Student: The target is the ubiquinone biosynthesis protein UbiH from Comamonadaceae.

Target sequence: MSASHDICIRGAGIVGRTLALLLARERLRVALVAPPADPASGHGDVRAYALSPAARKLLEGLRCWPPERAATPVLAMEVHGDGDGAVQFSATAQGVPALNWIVDVPALERLLAEAVNYQSGIDVVTAPVAAPLTVVCEGRASATRAELGVAFETTRYPQHAIATRLDCERPHGQVARQWFTAEGDIVAFLPLDGAQGRQVAVVWSVRSERLADLQALDDAAFAARLFDLSGGVLGALAQTGPRASWPLLLARATRWVGPCLAARAKALRWPATPPTPCTRWPARA

Starting minibinder: MTLKEIVKKLKKVLKKMEGLMRDIAENESGNFGFSEEFRKKFKEIKDLDEDDIDEDEPITIYL

This is the structural model for those sequences.
């Protein structure tokens, strides 16, 4: 009856680690499934996320909010259409200290991993363990969801994202910039390296059929294309990391609650349609 | 600790995490403003009746 863990968390990303820390504070015995430690973890990871004030407040409470060089405050956002026009939003006009923060994902993941390692209520494991409650936060390509046969609806956008980082000749000024291009692309320059920084994260959303042509550009040609798209606003640009790309997809599970994997072989008698999570589904032989 | 108590604690924590989870999902998908799907997810979890939980049947929740 009593398991050695109250909860098993499958997925050790930002969500999984944050969940583990908060549940340990609630005095749960947490197992967190993570791949074996890799000293090269985060090397070449170009991800940078815009996090809201709500996310900042939560992470500060866990002492996992990164220092400013890894959490650059955005004071203004400029959105440029295909013509001369631009729309600007500012933190000052809204009476807030920042619109959001551009967080270096590897830096945040390292802080969360360190906090997890010092938390005695969390057992970091390399394979799922038995527990009364399992939480799956492995994202839309979850191996656990496929294992359980949980039905998913995937909405495919006709676009891919390409992401990299650029060194810039001029400081970004704590301004996030976005362009809508004549080709139908969306390009964003997100400020990095703190308030005085000269680096941006780039996210370039393109139609999927254009992806191969852009990926074939060498680094100098890629940076030159971005210089032209941005009208040279930050001066000379140089790519400072690898390019990553991924499809823009949305996956939806048909339900969010189901029986545990540990009972799967015995309970592989899933109903023909999933029951609602608020009722016990009938047993089927 | 009972599964009912574990689920109550999970619900409390997920409520605190909603903003972060939305931020992560939006950055990873590029689909800003997909709040209806998150409302449905959190409503389904919130509406899980702890009194209907069978303490002998483990539960999985997908985030």
């Amino acid at each position: 009856m009593s398991a050695s863990h109250d909860i098993c968390i499958r997925g050790a990303g930002i969500v999984g680690r944050t969940l583990a820390l908060l549940l340990a504070r609630e005095r749960l015995r947490v197992a967190l499934v993570a791949p074996p430690a890799d000293p090269a973890s985060g090397h070449g990871d170009v991800r940078a996320y815009a996090l809201s004030p709500a996310a900042r407040k939560l992470l500060e409470g866990l002492r996992c909010w990164p220092p400013e060089r890894a959490a650059t405050p955005v004071l203004a956002m400029e959105v440029h259409g295909d013509g001369d026009g631009a729309v600007q939003f500012s933190a000052t006009a809204q009476g807030v200290p920042a619109l959001n923060w551009i967080v270096d994902v590897p830096a945040l993941e390292r802080l969360l991993a360190e906090a997890v390692n010092y938390q005695s209520g969390i057992d970091v494991v390399t394979a799922p363990v038995a527990a009364p409650l399992t939480v799956v936060c492995e994202g839309r390509a979850s191996a656990t969801r496929a294992e359980l046969g949980v039905a998913f609806e995937t909405t495919r956008y006709p676009q891919h994202a390409i992401a990299t980082r650029l060194d810039c000749e001029r400081p970004h000024g704590q301004v996030a910039r976005q362009w809508f291009t004549a080709e139908g692309d969306i390009v964003a320059f997100l400020p990095l390296d703190g308030a005085q920084g000269r680096q941006v994260a780039v996210v370039w959303s393109v139609r999927s059929e254009r992806l191969a042509d852009l990926q074939a550009l060498d680094d100098a040609a890629f940076a030159a294309r971005l210089f032209d798209l941005s009208g040279g606003v930050l001066g000379a640009l140089a790519q400072t990391g690898p390019r990553a790309s991924w499809p823009l997809l949305l996956a939806r599970a048909t339900r969010w609650v189901g029986p545990c994997l540990a009972a799967r072989a015995k309970a592989l008698r899933w109903p023909a349609t999933p029951p609602t999570p608020c009722t016990r589904w009938p047993a089927r032989a | 600790m009972t599964l009912k108590e574990i689920v109550k604690k999970l619900k409390k924590v997920l409520k605190k995490m909603e903003g972060l989870m939305r931020d992560i999902a939006e950055n990873e998908s590029g689909n800003f403003g997909f709040s209806e799907e998150f409302r449905k997810k959190f409503k389904e979890i919130k509406d899980l009746d702890e009194d209907d939980i069978d303490e002998d049947e483990p539960i999985t929740i997908y985030l």

Tutor: All structures and binding effects here are predictions, as none of these binders has been made or tested.

Student: The first trial is L20N+E44F. What do those binder residues touch?

Tutor: Leu20, in the first helix, rests against target Ile14, Thr18, Ala55 and Leu58. Glu44, in the second, hydrogen-bonds to the backbone of target Trp256. The pair ranks lower and is dropped. The binder shifts, with Asn20 reaching only target Ala54 and Leu58, and Phe44 meeting target Val257 and Trp270. A polar amide probably suits leucine's greasy patch poorly, though either mutation could be responsible.

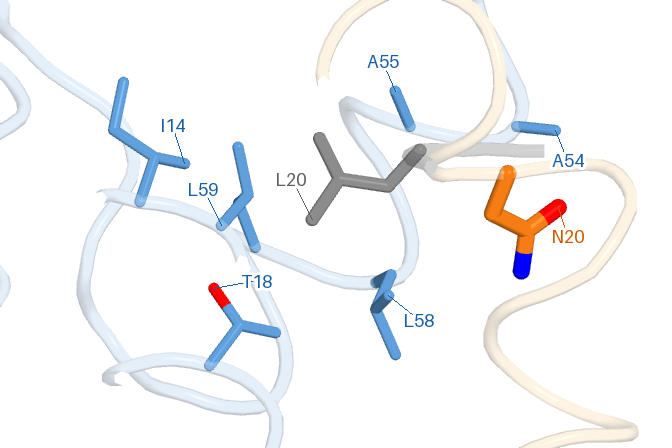
L20N, with the old side chain gray, the new one orange, and target residues including Ile14, Thr18 and Leu58 blue. In every panel, a dashed line is a polar contact in that particular model; the text follows the consensus of the predictions, so the two can differ.

Student: What about D54E?

Tutor: Binder Asp54 sits in a loop without lasting target contact. Computed binding stays about level. Glu54 finds no steady partner either, so the longer acid seems to offer nothing.

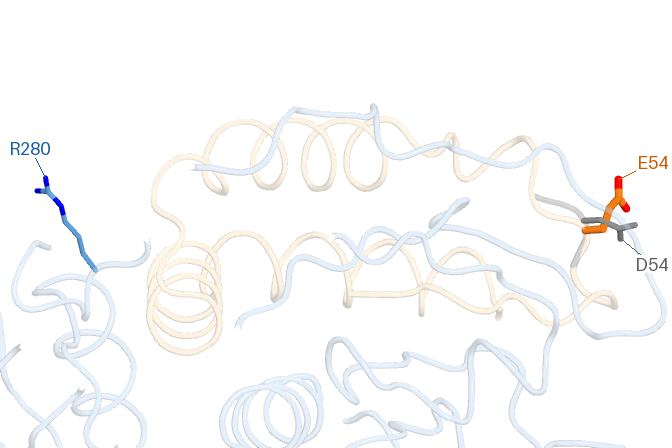
D54E beside target Arg280.

Student: And K12L+Y62W?

Tutor: Binder Lys12 forms a salt bridge with target Glu26, while Tyr62, on the binder's strand, lies among target Val136, Arg145, Leu148 and Trp256. The rank hardly moves. Leu12 only grazes Glu26, and Trp62 keeps much of the packing but loses a backbone hydrogen bond to Trp256. Those lost bonds may be dispensable, unless the mutations offset each other.

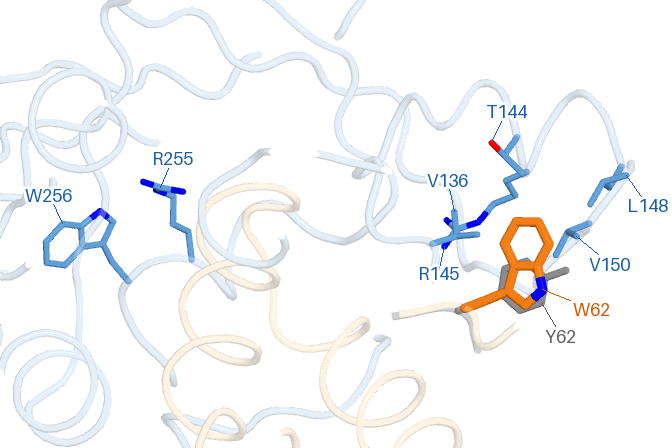
Y62W among target Val136, Arg145, Leu148 and Trp256.

Student: How does I6K+I24V fare?

Tutor: Both are in the binder's first helix. Ile6 touches target Asp6, Leu28, Pro132 and Leu133; Ile24 touches target Ile14, Val15 and Tyr49. Computed binding goes up, making this the working design. Lys6 forms a salt bridge with Asp6, and the smaller Val24 retains Ile14 and Val15. Binder Leu20 also reaches target Leu59. Pairing the acid with a positive charge plausibly helps, but neither mutation is tried alone.

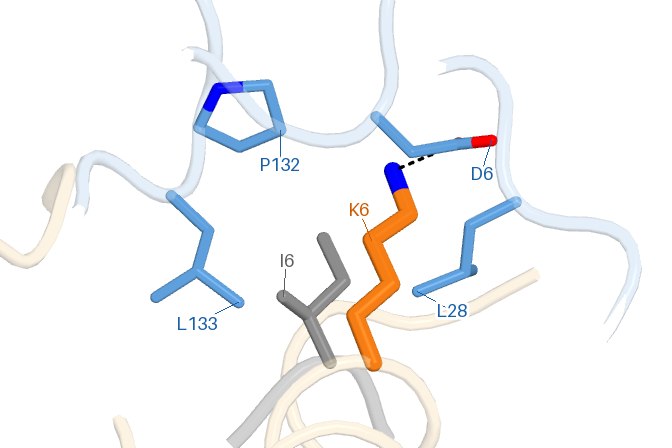
I6K with target Asp6, Leu28, Pro132 and Leu133.

Student: What happens with N27Q+Y62I?

Tutor: Binder Asn27 lies against target Tyr49 and hydrogen-bonds to the backbone of target Ala50. Binder Tyr62 now touches target Val136 and Trp256. This ranks alongside the working design. Gln27 preserves the hydrogen bond, and Ile62 keeps both neighbors, adding target Val150 and a backbone bond to Trp256. Position 62 apparently needs no aromatic ring.

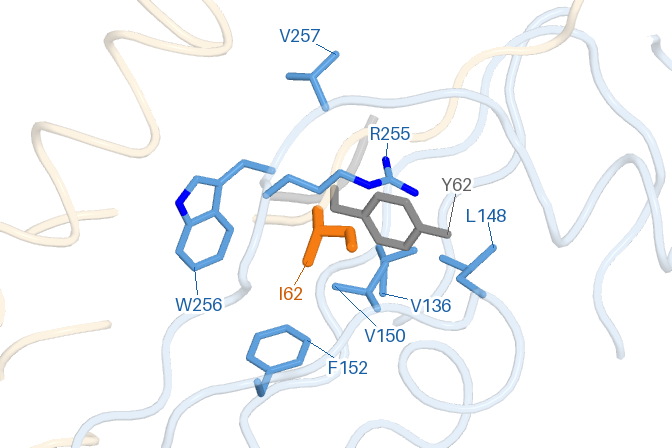
Y62I near target Val136, Val150 and Trp256.

Student: What does K9E do?

Tutor: Binder Lys9 touches target Leu28 and holds target Glu26 through a salt bridge and a hydrogen bond to its backbone. Reversing the charge leaves computed binding essentially unchanged. Glu9 still touches Leu28 but puts like charges close together at Glu26, which suggests the bridge contributes little.

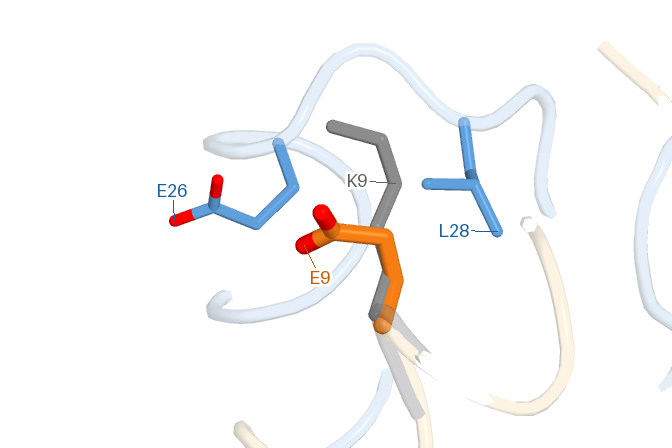
K9E beside target Glu26 and Leu28.

Student: And E37Y+I59M?

Tutor: Glu37, in the binder's second helix, touches target Thr273. Ile59, on its strand, contacts target Leu133 and makes backbone hydrogen bonds with target Pro132 and Thr134. The pair ranks about the same. The binder shifts, Tyr37 meets target Trp256, and Met59 loses Leu133. The backbone bonds survive, perhaps explaining the tolerance.

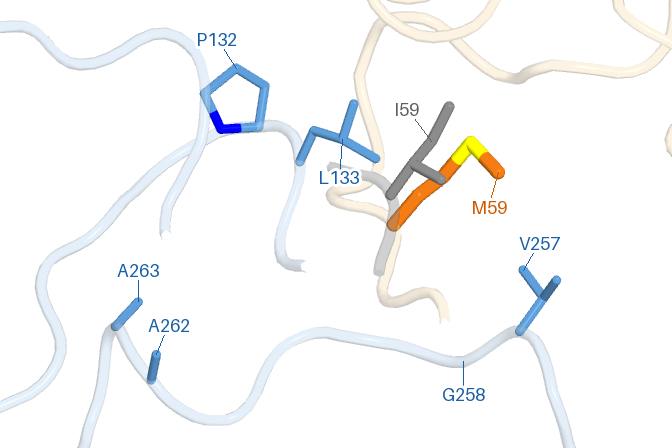
I59M near target Pro132 and Leu133.

Student: What about K16E?

Tutor: Lys16, in the binder's first helix, just brushes target Glu26 and Leu58. Computed binding holds steady. Glu16 gains a salt bridge with target Arg25, while binder Met17 loses Leu58, so gain and loss may cancel.

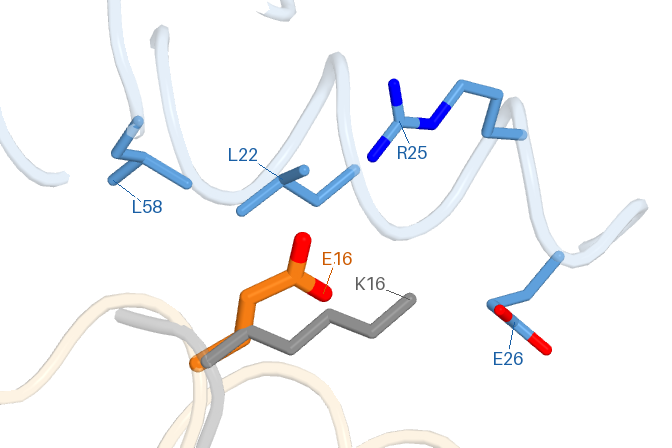
K16E with target Leu22, Arg25, Glu26 and Leu58.

Student: How about K40I+I59M?

Tutor: Lys40, in the binder's second helix, has no stable target partner, and binder Ile59 again pairs with the target's backbone and touches its Leu133. There is no real change in rank. The binder repositions, Ile40 stays unengaged, and Met59 again gives up only the Leu133 contact. Backbone pairing seems to matter more here than side-chain shape.

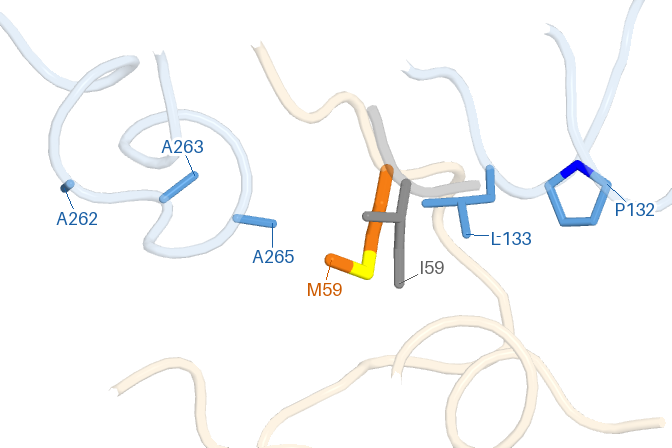
I59M alongside target Pro132, Leu133 and Ala262.

Student: What comes of D52N?

Tutor: Asp52 is a binder loop residue with no persistent target contact. The mutant ranks higher and becomes the working design, retaining I6K+I24V. Asn52 has no steady partner either. The mutation removes a negative charge, but the contacts do not explain the gain.

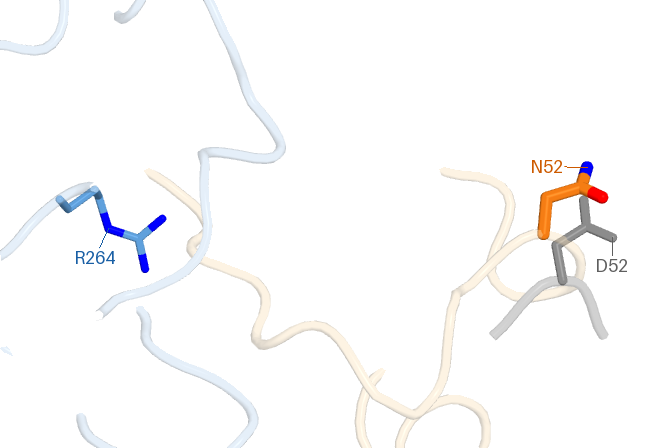
D52N near target Arg264.

Student: And K9Y+K40Q?

Tutor: Binder Lys9 still bridges to target Glu26 and touches target Leu28, while binder Lys40 remains unengaged. Computed binding goes down, so both lysines stay. Tyr9 keeps both neighbors without the polar bonds, Gln40 finds no partner, and the binder shifts, its Lys12 losing its packing against Glu26. Since K9E is tolerated, the missing bridge alone is an unlikely cause. The bulky ring may disturb the fit, but K40Q could contribute.

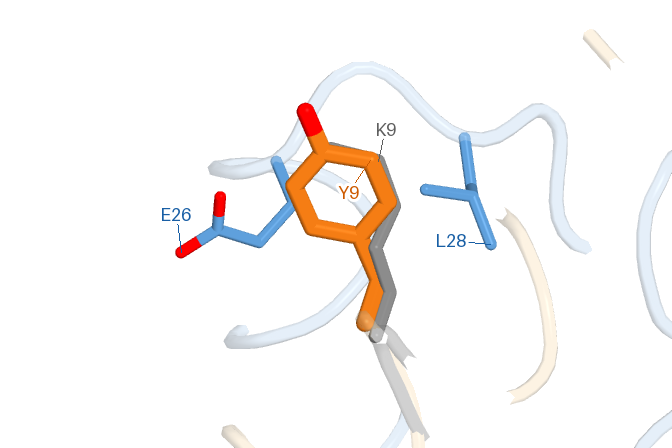
K9Y beside target Glu26 and Leu28.

Student: What about F34N?

Tutor: Phe34, in the binder's second helix, now only skims target Leu250. The design ranks much as before. Asn34 makes no lasting contact, and the binder moves, parting its Lys41 from target Trp256. The ring was probably contributing little.

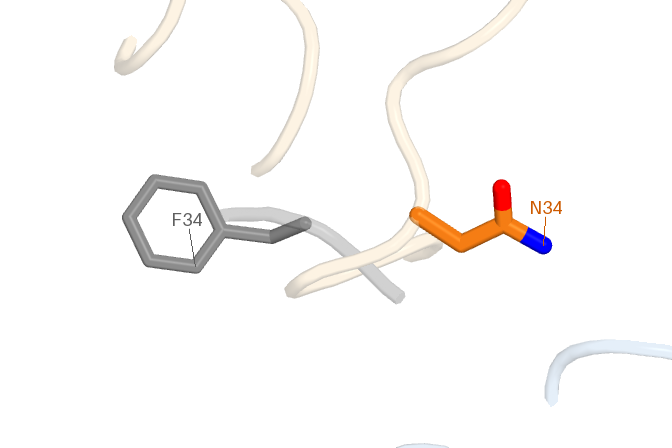
F34N, with no target residue close enough to draw.

Student: How does K16E+G30A do?

Tutor: Binder Lys16 lightly touches target Glu26 and Leu58, and Gly30, in a binder loop, brushes target Leu248. This combination ranks lower and is set aside. Glu16 forms no bridge to target Arg25 this time, binder Met17 again loses Leu58, and Ala30 still only brushes Leu248. K16E alone was neutral in the earlier working design, so I suspect the loop needs glycine's flexibility, though G30A is never isolated.

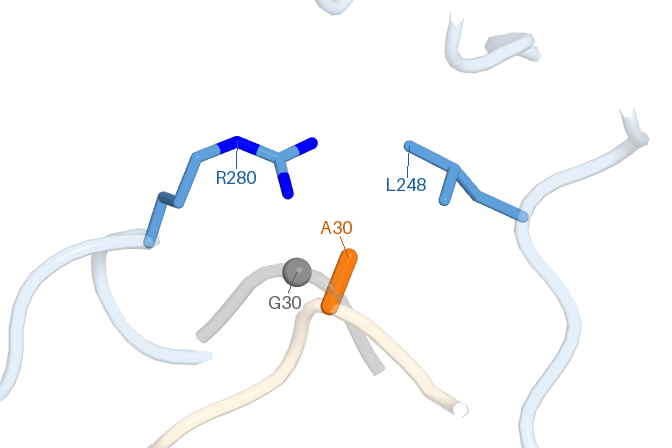
G30A near target Leu248 and Arg280.

Student: And F32W?

Tutor: Phe32, in the same binder loop, makes glancing contact with target Tyr157. Computed binding neither rises nor falls appreciably. The binder shifts, Trp32 settles against target Thr254, and binder Lys41 loses target Trp256, possibly trading one contact for another.

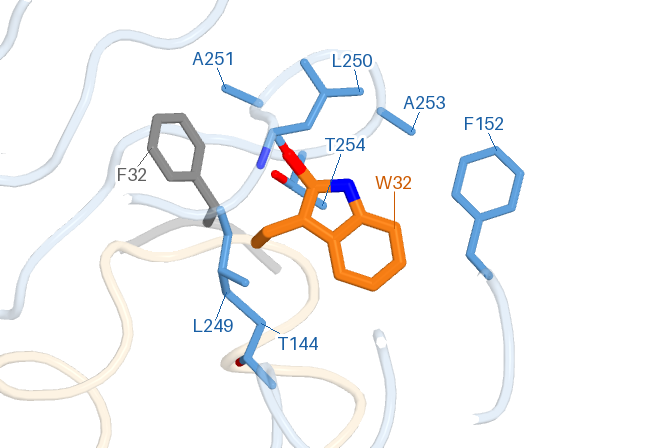
F32W, with the old binder laid onto the new pose, near target Leu250 and Thr254.

Student: Which design is best overall?

Tutor: The one carrying I6K+I24V+D52N, which ranks higher than the start and has a confidently predicted interface.

Final sequence: MTLKEKVKKLKKVLKKMEGLMRDVAENESGNFGFSEEFRKKFKEIKDLDEDNIDEDEPITIYL

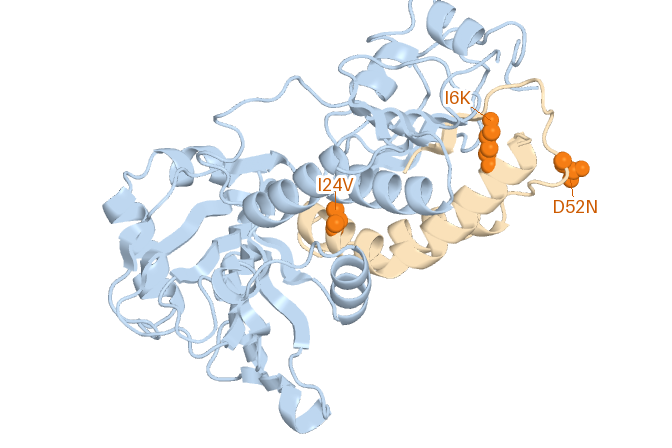
The final complex, target pale blue and binder pale orange, with mutated side chains as orange spheres.

Student: So what does this target want from a binder?

Tutor: The predictions favor a helix with a hydrophobic face. Binder Leu10, Val13, Met17, Leu20 and Val24 cover a target surface including Ile14, Val15, Leu19, Leu22, Leu23 and Leu58. At its polar end, binder Asp23 and Asn27 hydrogen-bond to target Ser52 and Ala50. Binder residues 59, 61 and 63 add backbone pairing with target Pro132, Thr134 and Val136, and positions 59 and 62 accept several hydrophobic side chains.

The preferred design also has lysine at 6, facing target Asp6, and neutral asparagine at 52, whereas the salt bridges to target Glu26 look individually dispensable. The predictions argue against a polar residue at binder position 20, a bulky ring at 9 and replacing Gly30, although each warning rests on a paired mutation.